# Side-chain replacements in a minibinder against NADH-quinone oxidoreductase subunit C

The target was subunit C of NADH-quinone oxidoreductase, the respiratory enzyme also called complex I, from Chloroflexota. The site lay mostly along an extended loop region rich in aromatic and charged side chains, bordered by helical residues and a short stretch of strand.

Target sequence: MLATDDAVVHAERLPEVARYLRDTLGYTYLSNITAVDYIADGVIELVYHFYSLQGGPPLVVKTRVPRDNPSVPSLTPEWPGADLQEREAYDLYGVIFPGHPDLRRVYMWEEFEGFPMRKDFPKQGDKYLASEDEE

Starting binder, a helical minibinder of 89 residues: SEEERYERLRQVLPERREELREYRDERDPERRAELLRELTEEFAAAMGRSPRQLARAKRIVRKAAEESPQAAMRAFFADFRQPPELLDQ

Backbone model:
């Protein structure tokens, strides 16, 4: 039994944990993958919601990876529904998912520089507000 | 708080997935400008922004769009990721 509220696991163990939730505990539905930039801690955190088809609250699994080289094994080969959400984390946060069959951007152009949901992504709004008064 | 607004933006993004992708792929400048305005309005409503905050967001992203669609998206995310009060500092 991993955790009753939120389980934090090492990224390299994530597929093993996900398979345990699926095969032993009956949590077969991966509904949500989100990323959070904890810049003060130097990590990006991935949050996974697994549901039982029998109902009830999700099991939440989290993993933290270094911001400078964020890598989490892909769940897409065994959970095809993970595909788009892993690509979203790649596109917006720059997380790499080894094993993903076609990891590419979703929202941004491929040539877009940077990851717009990172907390140190440049503030562009001040530039344009100031131009109202000082251009 | 900043953390709450960041969390809210994270929740709103998937709900507007198709609109964001449509903006990305649109090549007609007039249609692209319309999509950007609509995205800005939809995100402002979802984020609970006031009419004044919405007007400010529209000015920022419209001016950025004069440089490029990429600059518009940079400005869009910067504005909605942080509270407007911090942008006044």
């Amino acid at each position: 039994m991993l955790a009753t509220d939120d389980a934090v696991v090492h990224a390299e163990r994530l597929p093993e944990v996900a398979r345990y939730l699926r095969d032993t505990l009956g949590y077969t539905y991966l509904s949500n993958i989100t990323a959070v930039d904890y810049i003060a801690d130097g990590v990006i955190e991935l949050v996974y919601h697994f549901y039982s088809l029998q109902g009830g609250p999700p099991l939440v699994v989290k993993t933290r990876v270094p911001r400078d080289n964020p890598s989490v094994p892909s769940l897409t080969p065994e959970w095809p529904g993970a595909d788009l959400q892993e690509r979203e984390a790649y596109d917006l946060y720059g997380v790499i998912f080894p094993g993903h069959p076609d990891l590419r951007r979703v929202y941004m152009w491929e040539e877009f520089e940077g990851f717009p949901m990172r907390k140190d992504f440049p503030k562009q709004g001040d530039k344009y507000l100031a131009s109202e008064d000082e251009e | 708080s900043e953390e709450e607004r960041y969390e809210r933006l994270r929740q709103v993004l998937p709900e507007r997935r198709e609109e964001l992708r449509e903006y990305r792929d649109e090549r007609d400048p007039e249609r692209r400008a319309e999509l950007l305005r609509e995205l800005t309005e939809e995100f402002a409503a979802a984020m609970g922004r006031s009419p004044r905050q919405l007007a400010r967001a529209k000015r920022i992203v419209r001016k950025a769009a004069e440089e490029s669609p990429q600059a518009a998206m940079r400005a869009f995310f910067a504005d909605f990721r942080q509270p407007p009060e911090l942008l006044d500092q």

All structures and binding outcomes here were computational estimates, and none was measured.

At the start, binder helix 1 ran from target K119 past M117 and Y107 to W109. Helix 3 lay against target Y128 and L129, while helix 4 covered the loop from M108 to Q124. Each mutant was made from the baseline, meaning the best design so far, and compared with it.

## R to Y at position 24 and A to W at position 64

The first mutant, with R to Y at position 24 and A to W at position 64, scored far below the starting design. In helix 1, binder R24 had hydrogen-bonded to target W109 and the backbone of V106 while lying against M108 and W109. In helix 3, the small A64 had rested on target Y128. No reliable pose emerged for the mutant. Either bulky ring might have crowded the interface, but their effects could not be separated.

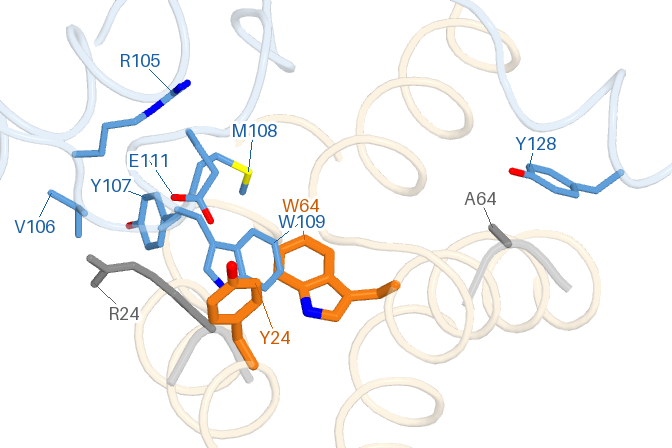
R to Y at position 24 and A to W at position 64, laid onto the earlier pose near target V106, W109 and Y128, with old side chains gray, new ones orange and target residues blue. These views use one predicted model apiece and draw its polar contacts as dashes; the text follows the consensus of the predictions, so the two can differ.

## Y to I at position 6 and R to L at position 81

Replacing Y with I at position 6 and R with L at position 81 was computed to be favorable. In helix 1, binder Y6 had touched target M117 and K119 and hydrogen-bonded to the backbone of D37 and M117; isoleucine kept only the K119 contact. In helix 4, L81 still met target M117 but lacked arginine's hydrogen bonds to the backbone of R118, K119 and F121. These losses did not explain the gain, and neither replacement could be credited alone. Both entered the baseline.

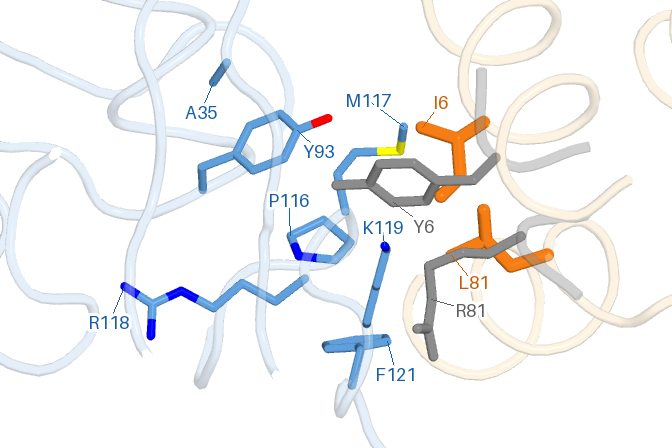
Y to I at position 6 and R to L at position 81, with target M117, R118, K119 and F121.

## R to L at position 17 and R to K at position 24

With R to L at position 17 and R to K at position 24, the mutant was expected to be a weaker binder. Binder R17 in helix 1 had formed a salt bridge with target E88 and lain against L84, V106 and Y107, whereas leucine reached only Y107. K24 kept a positive charge and touched target W109, but lost the hydrogen bonds and the M108 contact. Either loss could have mattered, and the pair was dropped.

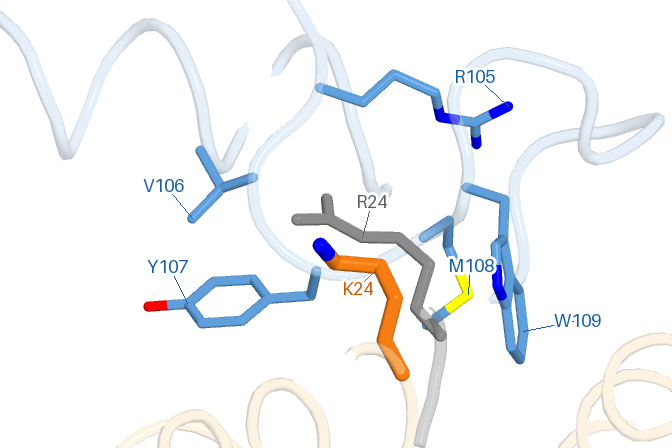
R to K at position 24, with target V106, M108 and W109.

## V to A at position 12

V to A at position 12 came out ahead in the prediction and joined the baseline. Neither side chain at this helix 1 position made a persistent contact with the target, so the contacts offered no explanation. Alanine suits helices better than the branched valine, which may have helped the binder's own fold.

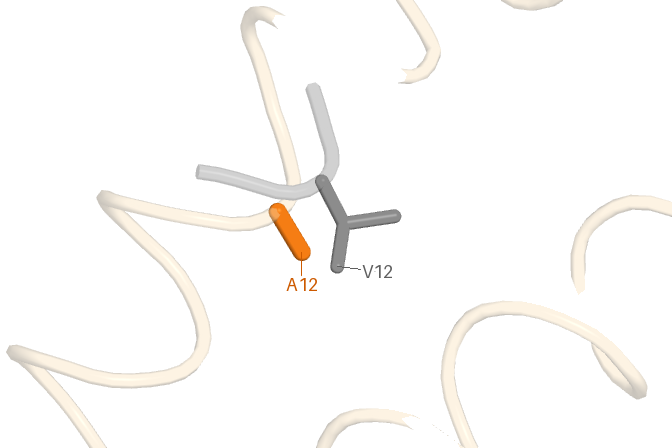
V to A at position 12, with no target residue near enough to be drawn.

## R to W at position 74

The R to W replacement at position 74 was computed to be strongly unfavorable. From helix 4, binder R74 had lain against target F112, F121 and Q124. Tryptophan kept these neighbors and added P122, so a simple loss of contact was not the cause. A flexible, charged side chain may have fitted beside the target's phenylalanines better than a rigid double ring.

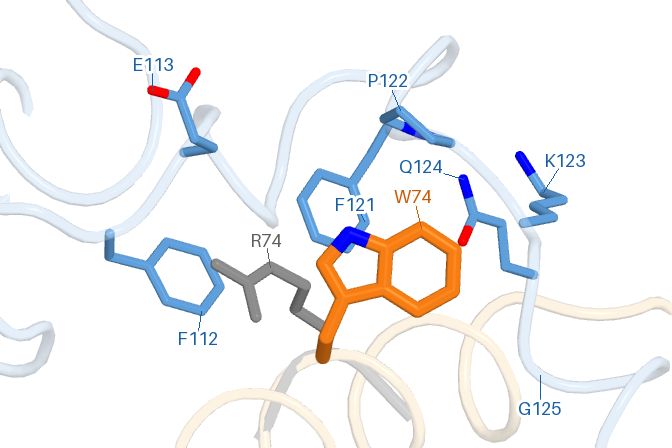
R to W at position 74, with target F112, F121, P122 and Q124.

## R to Y at position 10

Changing R to Y at position 10 put the mutant far behind in the prediction. Binder R10 in helix 1 had touched target T34, and tyrosine reached Y93 and M117 as well. Elsewhere, however, binder I6 lost target K119 and binder R17 lost target L84. The ring may have made room for itself at the expense of the helix's wider fit.

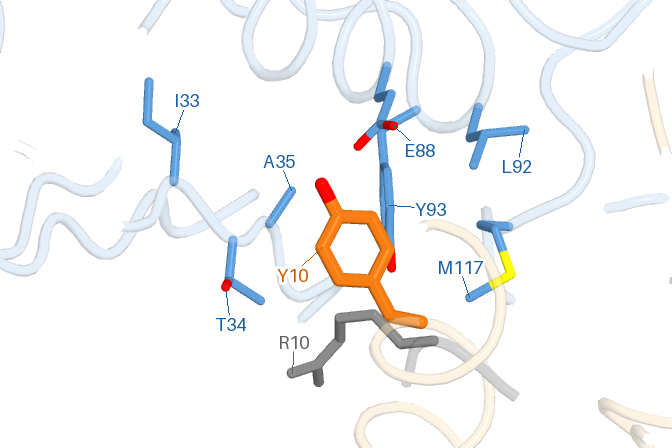
R to Y at position 10, with target T34, Y93 and M117.

## R to F at position 56

R to F at position 56 scored below the baseline. Both side chains lay against target L129 from helix 3, so the more hydrophobic one found no new partner. Other contacts shifted: binder E2 gained a salt bridge to target K119, while binder I6, R17 and I60 lost target K119, V106 and Y128, respectively. These mixed changes pointed to no clear cause.

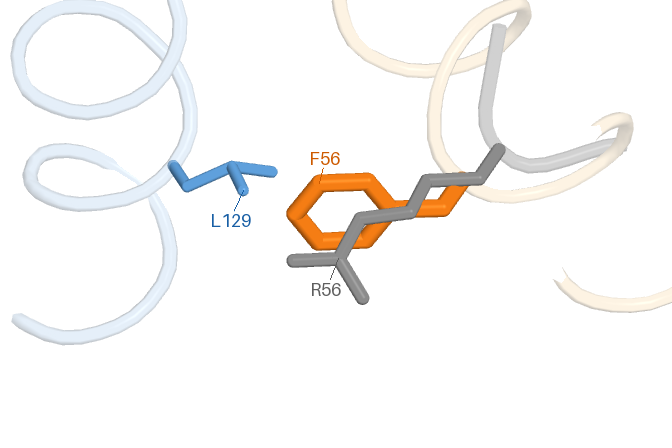
R to F at position 56 beside target L129, with the old binder laid onto the new pose.

## F to L at position 77

The mutant with F to L at position 77 was expected to be a much weaker binder. The ring of binder F77 in helix 4 had spanned target M108, P116, M117 and F121, a nonpolar patch in the loop. Leucine reached only M108 and P116. Although still hydrophobic, it was probably too small to fill the space.

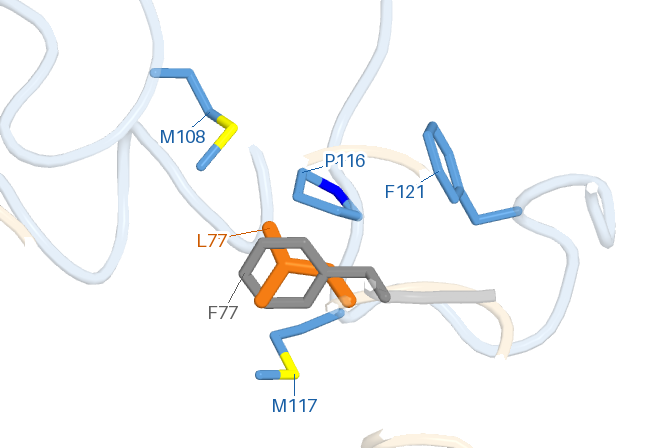
F to L at position 77, with target M108, P116, M117 and F121.

## P to Y at position 69 and F to W at position 77

Together, P to Y at position 69 and F to W at position 77 scored far below the baseline. Binder P69 in helix 4 had rested on target W109, and F77 on the nonpolar patch. The mutant could not be placed on the target with any confidence. Tryptophan may have overfilled the patch, or losing proline may have altered the start of the helix; the pair left this unresolved.

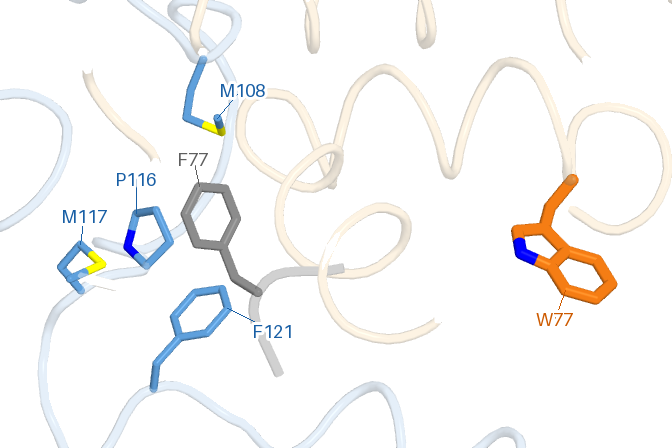
F to W at position 77, laid onto the earlier pose near target M108, P116, M117 and F121.

## I to Y at position 6

I to Y at position 6, a return to the starting residue, was computed to be favorable. Isoleucine had touched only target K119, while tyrosine also covered M117 and hydrogen-bonded to K123. Binder R74 gained a hydrogen bond to the backbone of target E113 too. A ring tipped with a hydroxyl seemed well suited to this partly nonpolar, partly charged surface. The result also suggested that the earlier paired gain had come from L81. Y6 was carried forward alongside A12 and L81.

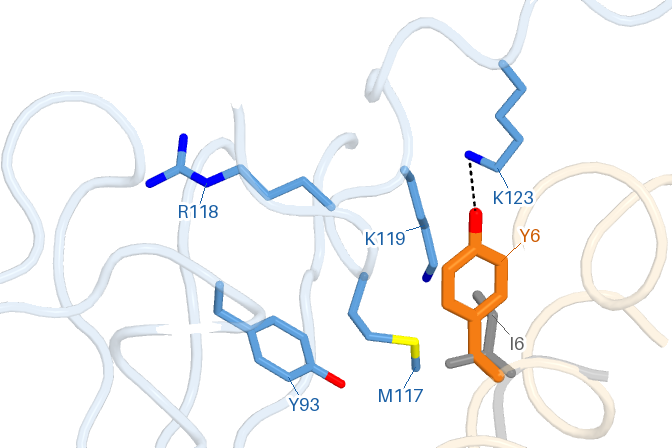
I to Y at position 6, with target M117, K119 and K123.

## Y to R at position 6 and R to L at position 17

Combining Y to R at position 6 with R to L at position 17 was predicted to be highly unfavorable. No dependable pose was found, so the new contacts were unknown. Arginine would have brought positive charge toward target K119 and K123, and leucine could not have kept the salt bridge to target E88. Either could have contributed.

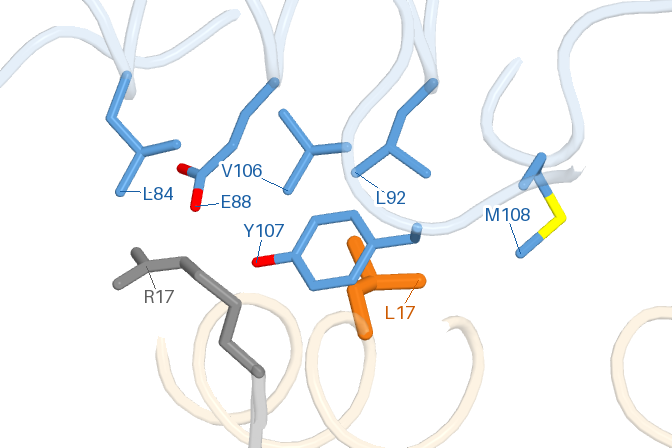
R to L at position 17, laid onto the earlier pose near target L84, E88, V106 and Y107.

## I to V at position 60

I to V at position 60 scored about level with the baseline and was not kept. Shorter by one carbon, valine still touched target L129 from helix 3 but no longer reached Y128. That contact appeared dispensable, perhaps because binder K63, A64 and E67 also lay against the same ring.

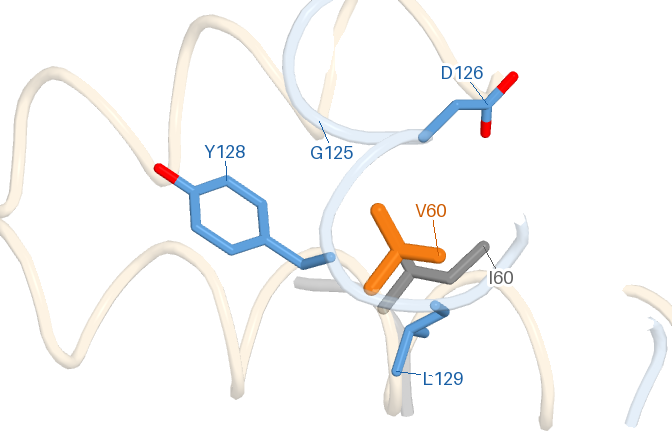
I to V at position 60, with target Y128 and L129.

## R to M at position 10 and L to R at position 81

The mutant carrying R to M at position 10 and L to R at position 81 came out far behind in the prediction. M10 exchanged target T34 for Y93 and M117. Binder L81, by then resting on target K123, gave way to an arginine that again hydrogen-bonded to the backbone of R118, K119 and F121. Meanwhile, binder E3 lost its salt bridge to target K119, and binder R74 its hydrogen bond to target E113. Positive charge among the target's lysines may have been costly, though the methionine could also have been responsible.

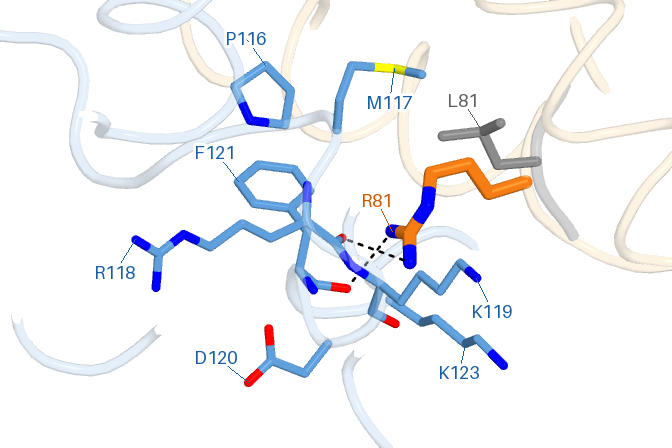
L to R at position 81, with target R118, K119, F121 and K123.

## R to Y at position 17

R to Y at position 17 was expected to give a weaker binder. Tyrosine stayed against target V106 and Y107 but lost L84 and the E88 salt bridge, and binder R21 lost its hold on target V106. Since both mutants containing L17 had also scored lower, this position probably needed arginine's charge as well as its reach.

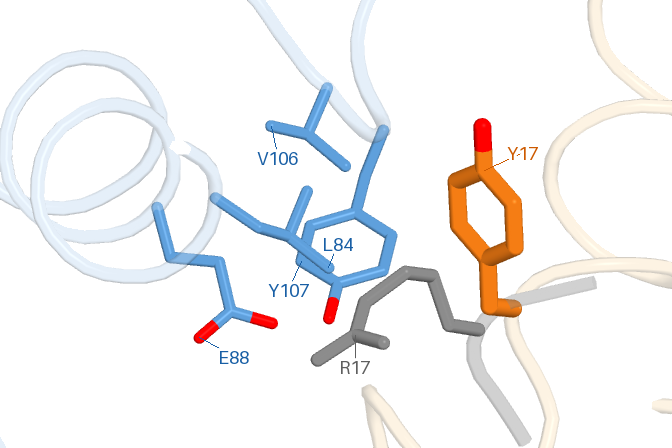
R to Y at position 17, with target L84, E88, V106 and Y107.

## K to R at position 63

Replacing K with R at position 63 made essentially no difference in the prediction, and lysine stayed. Both long, positive side chains lay against target Y128 from helix 3. Arginine added a hydrogen bond to that residue's backbone, and binder R10 gained one to the backbone of target A35. Such bonds may merely have replaced bonds to water.

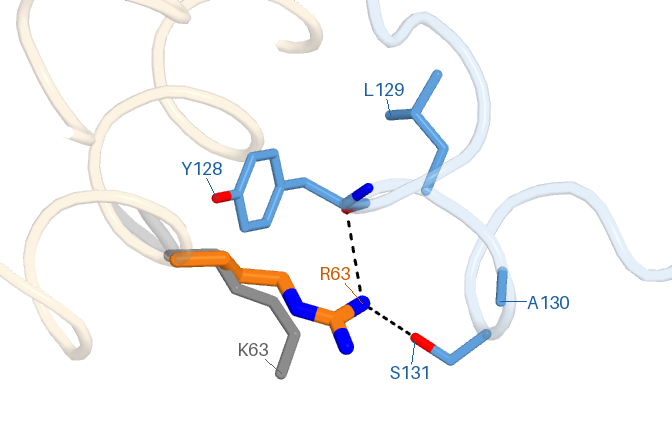
K to R at position 63, with target Y128 and L129.

## R to L at position 24

R to L at position 24 scored far below the baseline. The pose shifted, leaving leucine against target Y128, away from V106, M108 and W109. Binder E3 and R17 lost their salt bridges to target K119 and E88, and binder L9 left target M117. Arginine's combination of hydrogen bonding and packing probably held helix 1 in place, a reading consistent with the paired mutants containing Y24 or K24.

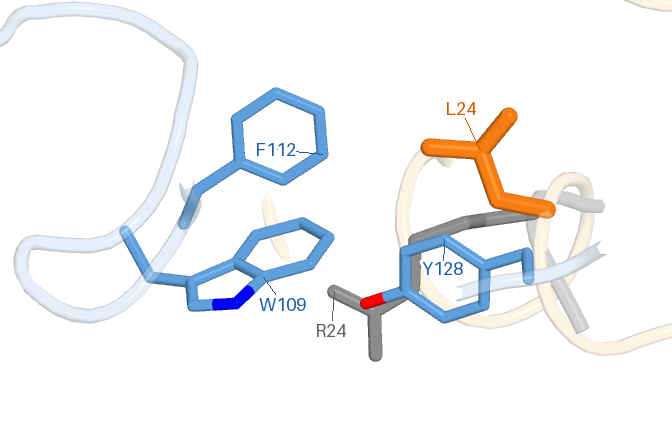
R to L at position 24 near target W109, F112 and Y128, with the old binder laid onto the new pose.

## The final design

The best design differed from the start by V to A at position 12 and R to L at position 81. It scored far above the starting design, and its interface was predicted with confidence.

Final sequence: SEEERYERLRQALPERREELREYRDERDPERRAELLRELTEEFAAAMGRSPRQLARAKRIVRKAAEESPQAAMRAFFADFLQPPELLDQ

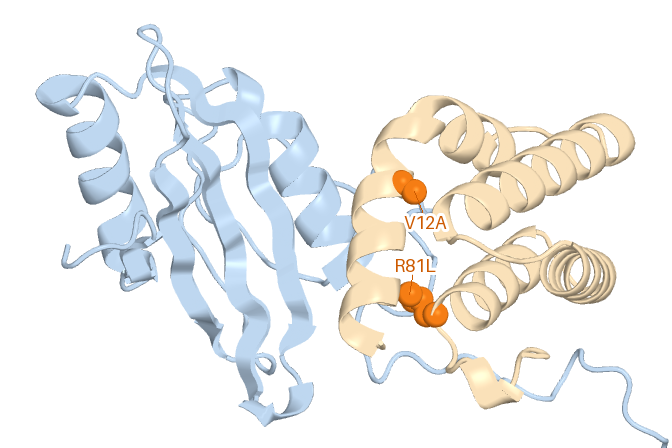
The final complex, with the target pale blue, the binder pale orange and side chains that differ from the start as orange spheres.

## What this target wants from a binder

The predictions favored an interface carried by binder helices 1 and 4. Helix 1 did best with arginine at position 24, hydrogen-bonded to the target V106 backbone and lying on W109; arginine at 17, paired with target E88; and tyrosine at 6, against target M117 and K119. Arginine was also preferred at 10, and alanine at 12, away from the interface.

In helix 4, the predictions favored phenylalanine at position 77 on target M108, P116 and M117, and arginine at 74 beside target F112 and F121. They leaned toward leucine over arginine at 81, though that replacement was never tested alone. Helix 3 tolerated conservative changes at 60 and 63 around target Y128.

The changes to avoid, by these predictions, were aromatic rings in place of the arginines at 10, 17, 56 or 74, and leucine at 24 or 77. Extra contacts or hydrogen bonds did not by themselves make a design score better.